Biochemist: The target is the antitoxin Xre/MbcA/ParS-like toxin-binding domain-containing protein from the Parcubacteria group.

Target sequence: MALYLSVRTIMQKNRELLDLLDPLEDVLSFDLTAHLLGVSREQLFKYDALSEDIPSHVEARVRFLNAVCGYLLGAYNDDGIRAWFLRKRVQLDNKSPAGVLSGEWNPDDAKPRAVLKLARQLIS

Starting minibinder sequence: ESREEMLRRLRRLSPERLLRLLRFFLDVMANGYEYNYDNYDPDPPDPDDPDDPDPPPPPPKRPYKLSDEEWMMFEAVIEVLEELAAA

Folding the sequences together gives this model.
């Protein structure tokens, strides 16, 4: 049982998270991705280099952003998706999704849920 | 993290991942800035086409220099790529 928490298992998880992180960086750009994750550029380089483990709260943000972008890809190209994150929305109290997803936020918070809801409406 | 530990970790990465890191470093160095998303609050564009509105302006730029640790990582990425090219 303790062997399942081995270094190999941890390294496999980090590699799997990069499969989620790489598309975000490609679609949103490096700088916007770092902003939304609440990490510095240096810290994002360390995640990309597998130099540090991705913390659980950052992992949750990566997965949340993948879900949001998954809905947006049905309606927009990469430029459209980046613009969508920067455009102010009445539904977000005249803040942009990037403004809502700034600093200390969790996917379960009301404002991040409103961002996800807005993106999900595009596929209805 | 020491340079030797960093090189050891980087040698385990695929060439594709190393080149991806290099691309991001070169972009940062070519620009010399980062986008500052703090307090970014542009006016909404007038709707000329509600299905394809004008994109919002980019956020302001601020000067950015690589940190000492980022420089060390950049140099280490170059070294590992040179080792691969020599093999």
């Amino acid at each position: 049982m303790a062997l399942y928490l081995s270094v190999r298992t941890i390294m496999q998880k980090n590699r799997e998270l990069l499969d989620l992180l790489d598309p975000l960086e490609d679609v949103l750009s490096f700088d916007l991705t770092a902003h939304l994750l609440g990490v510095s550029r240096e810290q994002l380089f360390k995640y990309d280099a597998l130099s540090e483990d991705i913390p659980s709260h950052v992992e949750a943000r990566v997965r949340f952003l993948n879900a949001v972008c998954g809905y947006l890809l049905g309606a927009y190209n990469d430029d459209g998706i980046r613009a969508w994150f920067l455009r102010k929305r009445v539904q977000l109290d005249n803040k942009s999704p990037a403004g809502v997803l700034s600093g200390e936020w969790n996917p379960d918070d009301a404002k991040p849920r409103a961002v996800l809801k807005l993106a999900r409406q595009l596929i209805s | 993290e020491s340079r030797e530990e960093m090189l050891r970790r980087l040698r385990r990465l695929s060439p594709e991942r190393l080149l991806r890191l290099l691309r991001f470093f070169l972009d940062v160095m070519a620009n010399g800035y980062e986008y500052n998303y703090d307090n970014y609050d542009p006016d909404p564009p007038d709707p000329d086409d509600p299905d394809d509105p004008d994109p919002p302006p980019p956020p302001p730029k601020r000067p950015y220099k690589l940190s000492d640790e980022e420089w060390m990582m950049f140099e280490a990425v170059i070294e590992v790529l040179e080792e691969l090219a020599a093999a």

All structures here are computed models, so the binding outcomes are predictions rather than measurements.

What is your verdict on the binder edits R12Q and P53A together?

Structural biologist: Favourable; predicted binding goes up. In the first helix, R12 has no steady partner, whereas Q12 grazes target M11 and R15. Loop residue P53 rests against target R87, which alanine hardly reaches. Either edit could be responsible, and both enter the working design.

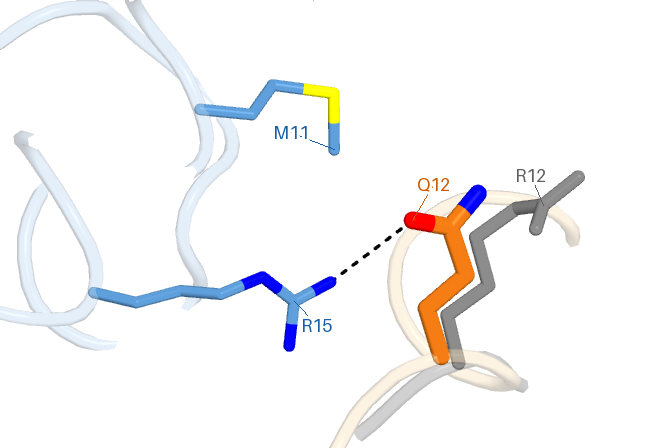
R12Q beside target M11 and R15, with the old side chain gray, the new one orange and target residues blue. Only one of the repeated predictions is pictured each time, with dashes for its possible hydrogen bonds; the discussion ignores those that don't recur across predictions.

Biochemist: How would you characterise E1M with V28A?

Structural biologist: Predicted binding is essentially unchanged. Position 1 skims target S51 either way, while shortening V28 in the second helix loosens its contact with target R41. Binder E70 gains a salt bridge to that arginine but loses other contacts, so the changes may cancel. The working design stays.

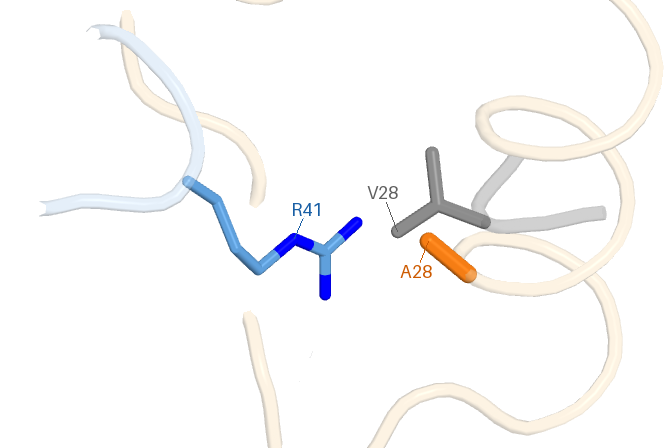
V28A beside target R41.

Biochemist: Would R17Q be preferred over the working design?

Structural biologist: No, the working design is predicted to bind far better. R17, in the second helix, lies against target L18 and forms a salt bridge with target D22. Glutamine is shorter and uncharged, so losing that pairing is a plausible cause, though the candidate cannot be placed reliably on the target.

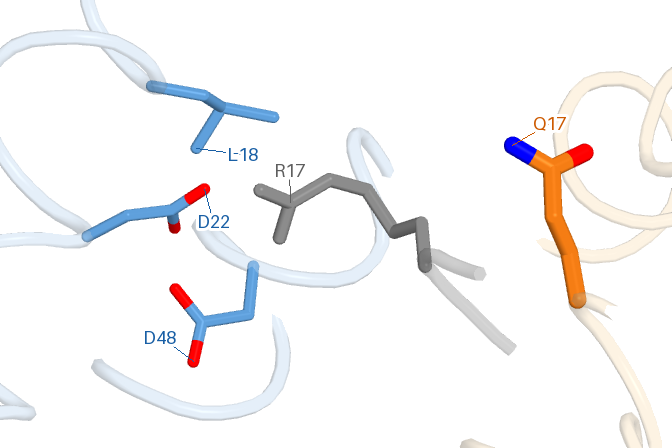
R17Q laid onto the earlier design's pose, with target L18, D22 and D48.

Biochemist: Is M73D a gain, a loss or neutral?

Structural biologist: A large predicted loss. M73, in the third helix, nestles against target F45, K46 and A49. No trustworthy arrangement emerges with aspartate, probably because a short, charged side chain is costly to bury on this largely nonpolar patch.

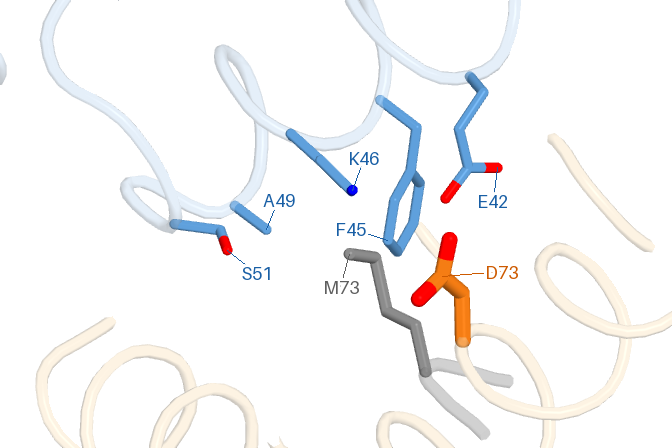
M73D with target E42, F45, K46, A49 and S51.

Biochemist: Does L10E improve binding, or is it a liability?

Structural biologist: It improves predicted binding and joins the working design. L10, in the first helix, only brushes target A49, and glutamate has no lasting contact. A backbone hydrogen bond from binder P42 to target K88 also disappears, so the contacts don't explain the improvement.

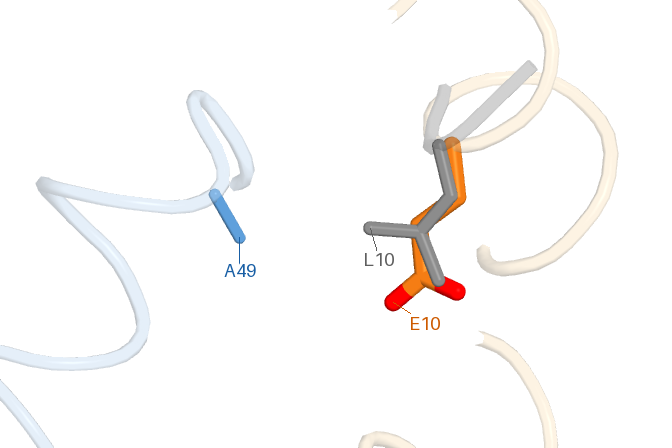
L10E beside target A49.

Biochemist: What verdict would you give R9I with P56V?

Structural biologist: Unfavourable; modelled binding goes down. R9, in the first helix, lies across target L50 and S51, but isoleucine keeps only S51. In the long loop, P56 meets target A83, L86 and R87, and valine gives up A83. This candidate alone cannot separate the two effects.

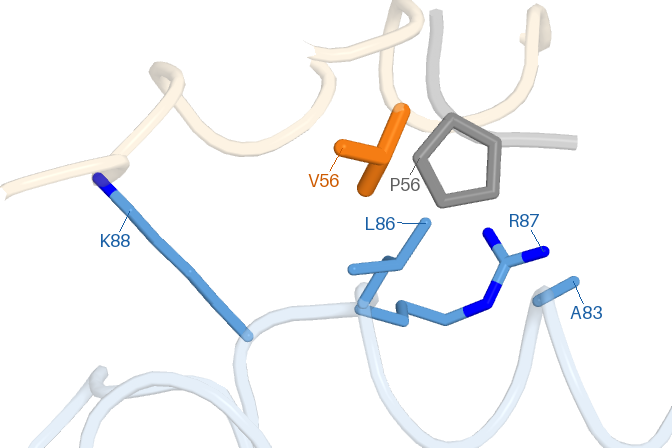
P56V with target A83, L86, R87 and K88.

Biochemist: How would you characterise R9I alone?

Structural biologist: Severely impaired binding, as modelled. Again target S51 stays in contact and L50 drops out, suggesting that branched isoleucine lacks arginine's reach. Since the paired edits fare less badly, P56V may soften the damage, although its contacts don't show how. Neither is kept.

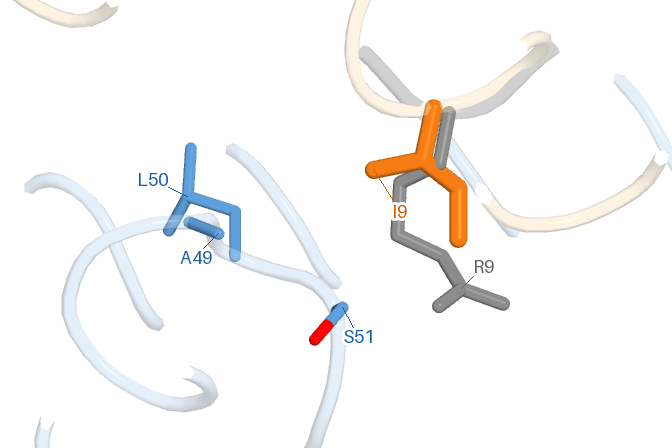
R9I with target A49, L50 and S51.

Biochemist: Would F24L be preferred for engaging the target?

Structural biologist: No, the working design is expected to bind much better. F24, in the second helix, sits against target E25, F30 and F45. Leucine trades target F45 for D48, and the binder shifts, bringing its first helix against target V7 and breaking the backbone hydrogen bond from binder Y35 to target D31. The aromatic ring seems to help seat the binder.

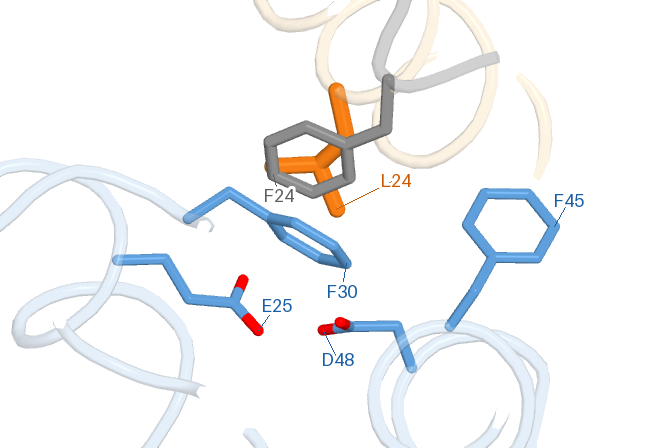
F24L with target E25, F30, F45 and D48.

Biochemist: Would you label Q12K with V28S a gain, a loss or neutral?

Structural biologist: A predicted loss. In the working design, Q12 now leans on target M11 and makes a backbone hydrogen bond to target R15; lysine holds neither. Serine at 28 replaces packing against target R41 with a hydrogen bond. The earlier tolerance of V28A casts suspicion on Q12K, but neither edit is isolated.

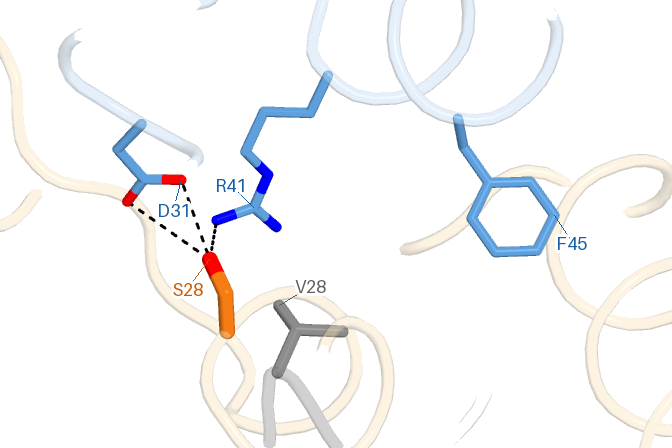
V28S with target D31, R41 and F45.

Biochemist: Is L21V an improvement or a liability?

Structural biologist: A serious liability in the predictions. Both leucine and valine at this second-helix position touch target D48 and A49, so the partners alone offer no explanation. Valine is shorter and less suited to helices, which might weaken the fit or the helix itself.

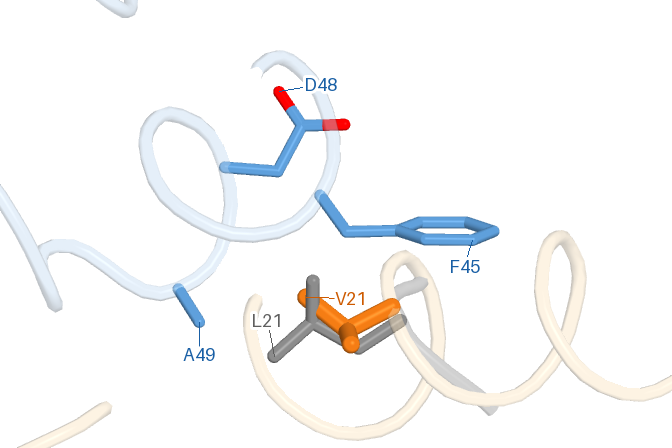
L21V with target F45, D48 and A49.

Biochemist: What is your verdict on E34L with Y37H?

Structural biologist: Very unfavourable; computed binding falls sharply. Strand residue E34 sits near the like charge of target D31, while loop residue Y37 spreads over target D31, L32, H35 and L86. Leucine should remove that repulsion and histidine offers a smaller ring, but the candidate's placement is too uncertain to read new contacts, and either edit could be to blame.

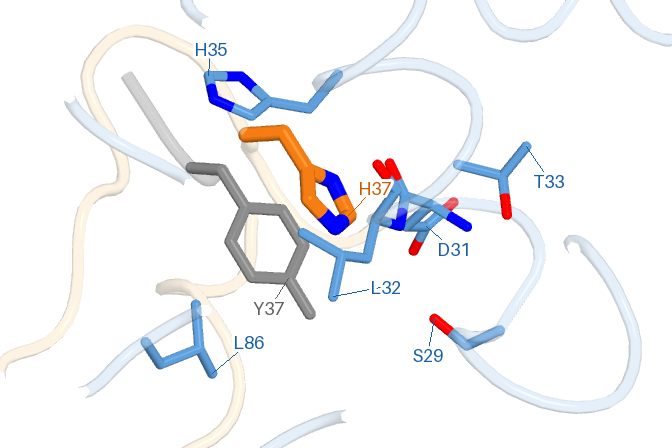
Y37H laid onto the earlier design's pose, with target S29, D31, L32, T33, H35 and L86.

Biochemist: How would you describe the outcome of F24H?

Structural biologist: Greatly impaired predicted binding. Histidine keeps phenylalanine's contacts with target F30 and F45 and hydrogen-bonds to target E25. Yet the binder shifts again, with its L13 leaving target L50 and its Y64 leaving target R41. Together with leucine, this suggests position 24 needs a side chain both aromatic and hydrophobic.

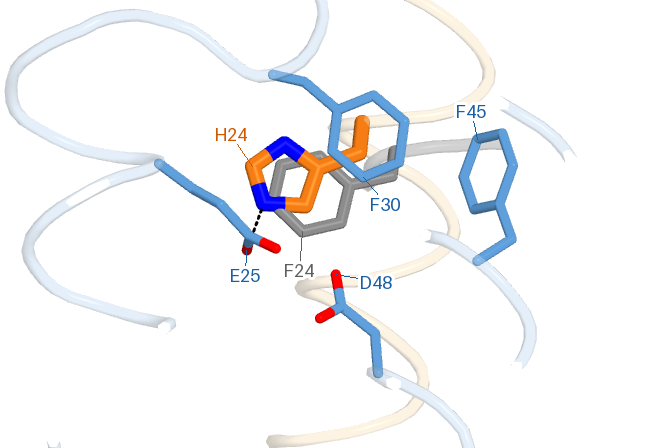
F24H with target E25, F30, F45 and D48.

Biochemist: Would you take Y37K over the working design?

Structural biologist: No, the working design has better predicted binding. Lysine leaves tyrosine's patch on target D31, L32, H35 and L86 and just reaches target S102. The binder moves, its Y35 takes over some of the packing, and its D41 loses a salt bridge to target K88. A flexible, charged chain seems a poor substitute for the broad ring.

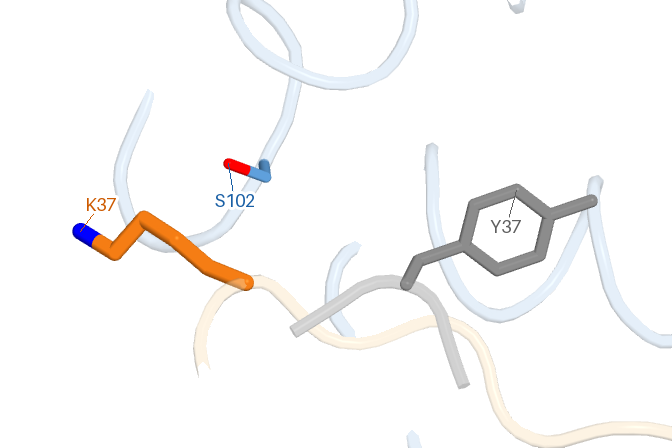
Y37K near target S102, with the old binder laid onto the new pose.

Biochemist: Gain, loss or neutral for E1Y?

Structural biologist: A large computed loss. The terminal glutamate scarcely meets target S51, whereas tyrosine hydrogen-bonds to its backbone. Binder R17 gains a salt bridge to target D48, but binder R20 loses its hydrogen bond to the target D22 backbone, and binder F24 and P56 lose some packing. Since methionine seems tolerated here, tyrosine's new attachment may pull the interface out of alignment.

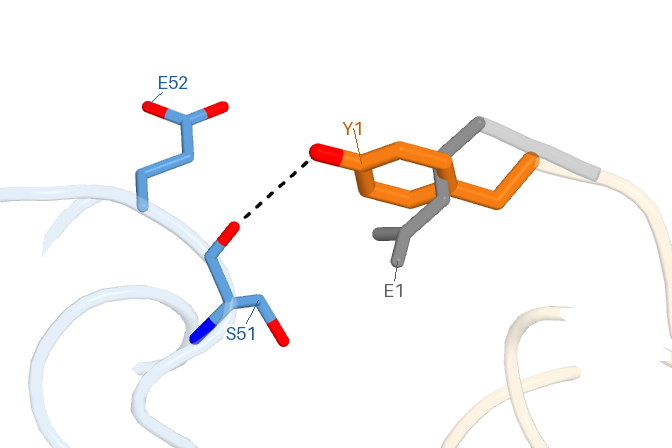
E1Y with target S51 and E52.

Biochemist: Does E70L help binding or hinder it?

Structural biologist: It is predicted to help, and enters the working design. E70, in the third helix, presses against target E42 and F45 and hydrogen-bonds to the E42 backbone, bringing negative charges together. Leucine gives up that bond but keeps the packing, so relief of repulsion probably contributes. Binder L21 also gains target F45, and binder D27 forms a salt bridge with target R41, while binder L13, F24 and V28 shed some contacts.

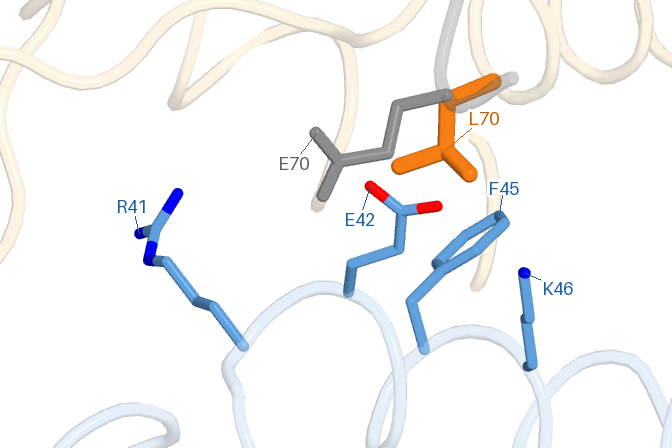
E70L with target R41, E42, F45 and K46.

Biochemist: What verdict do P45A and D52G get together?

Structural biologist: Neutral; predicted binding is about flat. Neither original loop residue holds the target steadily. Alanine stays clear and glycine only grazes target R87, so there is apparently little to gain or lose. Neither edit is carried forward.

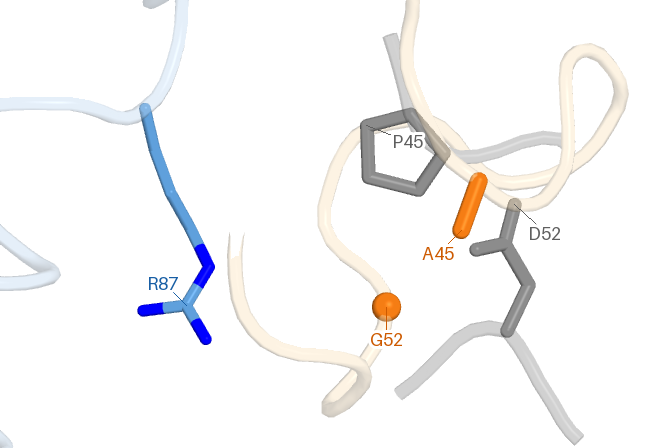
P45A and D52G with target R87.

Biochemist: How would you characterise Y64L?

Structural biologist: Strongly impaired binding in the model. Both side chains at this loop position contact target R41, but with leucine that arginine's salt bridge switches from binder D27 to binder E34. Tyrosine's flat ring may hold the arginine in a useful orientation that leucine cannot maintain.

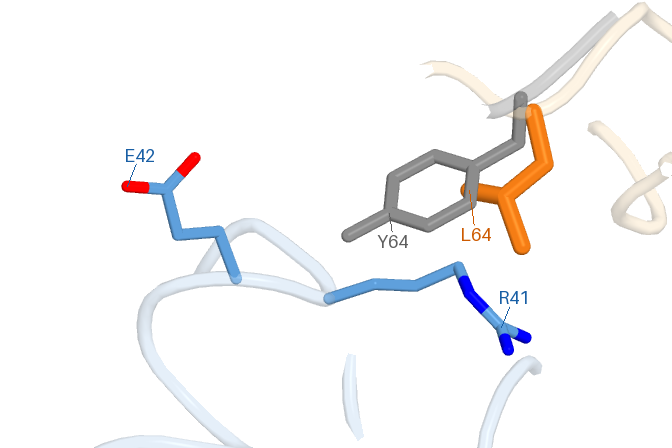
Y64L with target R41 and E42.

Biochemist: Which design comes out best overall?

Structural biologist: The one carrying L10E, R12Q, P53A and E70L. It is predicted to bind far better than the start, with a confidently modelled interface.

Final sequence: ESREEMLRRERQLSPERLLRLLRFFLDVMANGYEYNYDNYDPDPPDPDDPDDADPPPPPPKRPYKLSDELWMMFEAVIEVLEELAAA

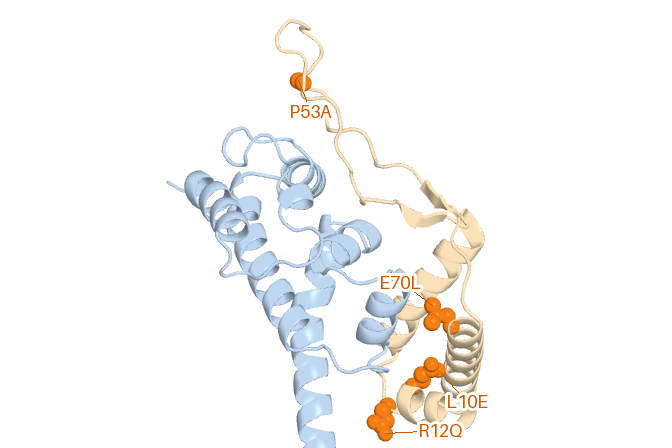
The whole final complex, with the target pale blue, the binder pale orange and side chains that differ from the start as orange spheres.

Biochemist: What does this target want from a binder?

Structural biologist: The predictions favour arginines facing the target's acidic D22, E25 and D26, supplied by binder R17, R20 and R23, though only R17 is probed by an edit. Around target F45 they favour hydrophobic binder residues: leucine at 21 and 70, phenylalanine at 24 and methionine at 73. Further out, they favour binder R9's long side chain near target S51, binder Y37 against target L32, H35 and L86, and binder Y64 beside target R41.

They argue against acidic residues at binder 70 or 73, shortening L21, neutralising R17, replacing those aromatic rings or putting tyrosine at position 1. An added hydrogen bond is no assurance of better predicted binding when the surrounding fit is disturbed.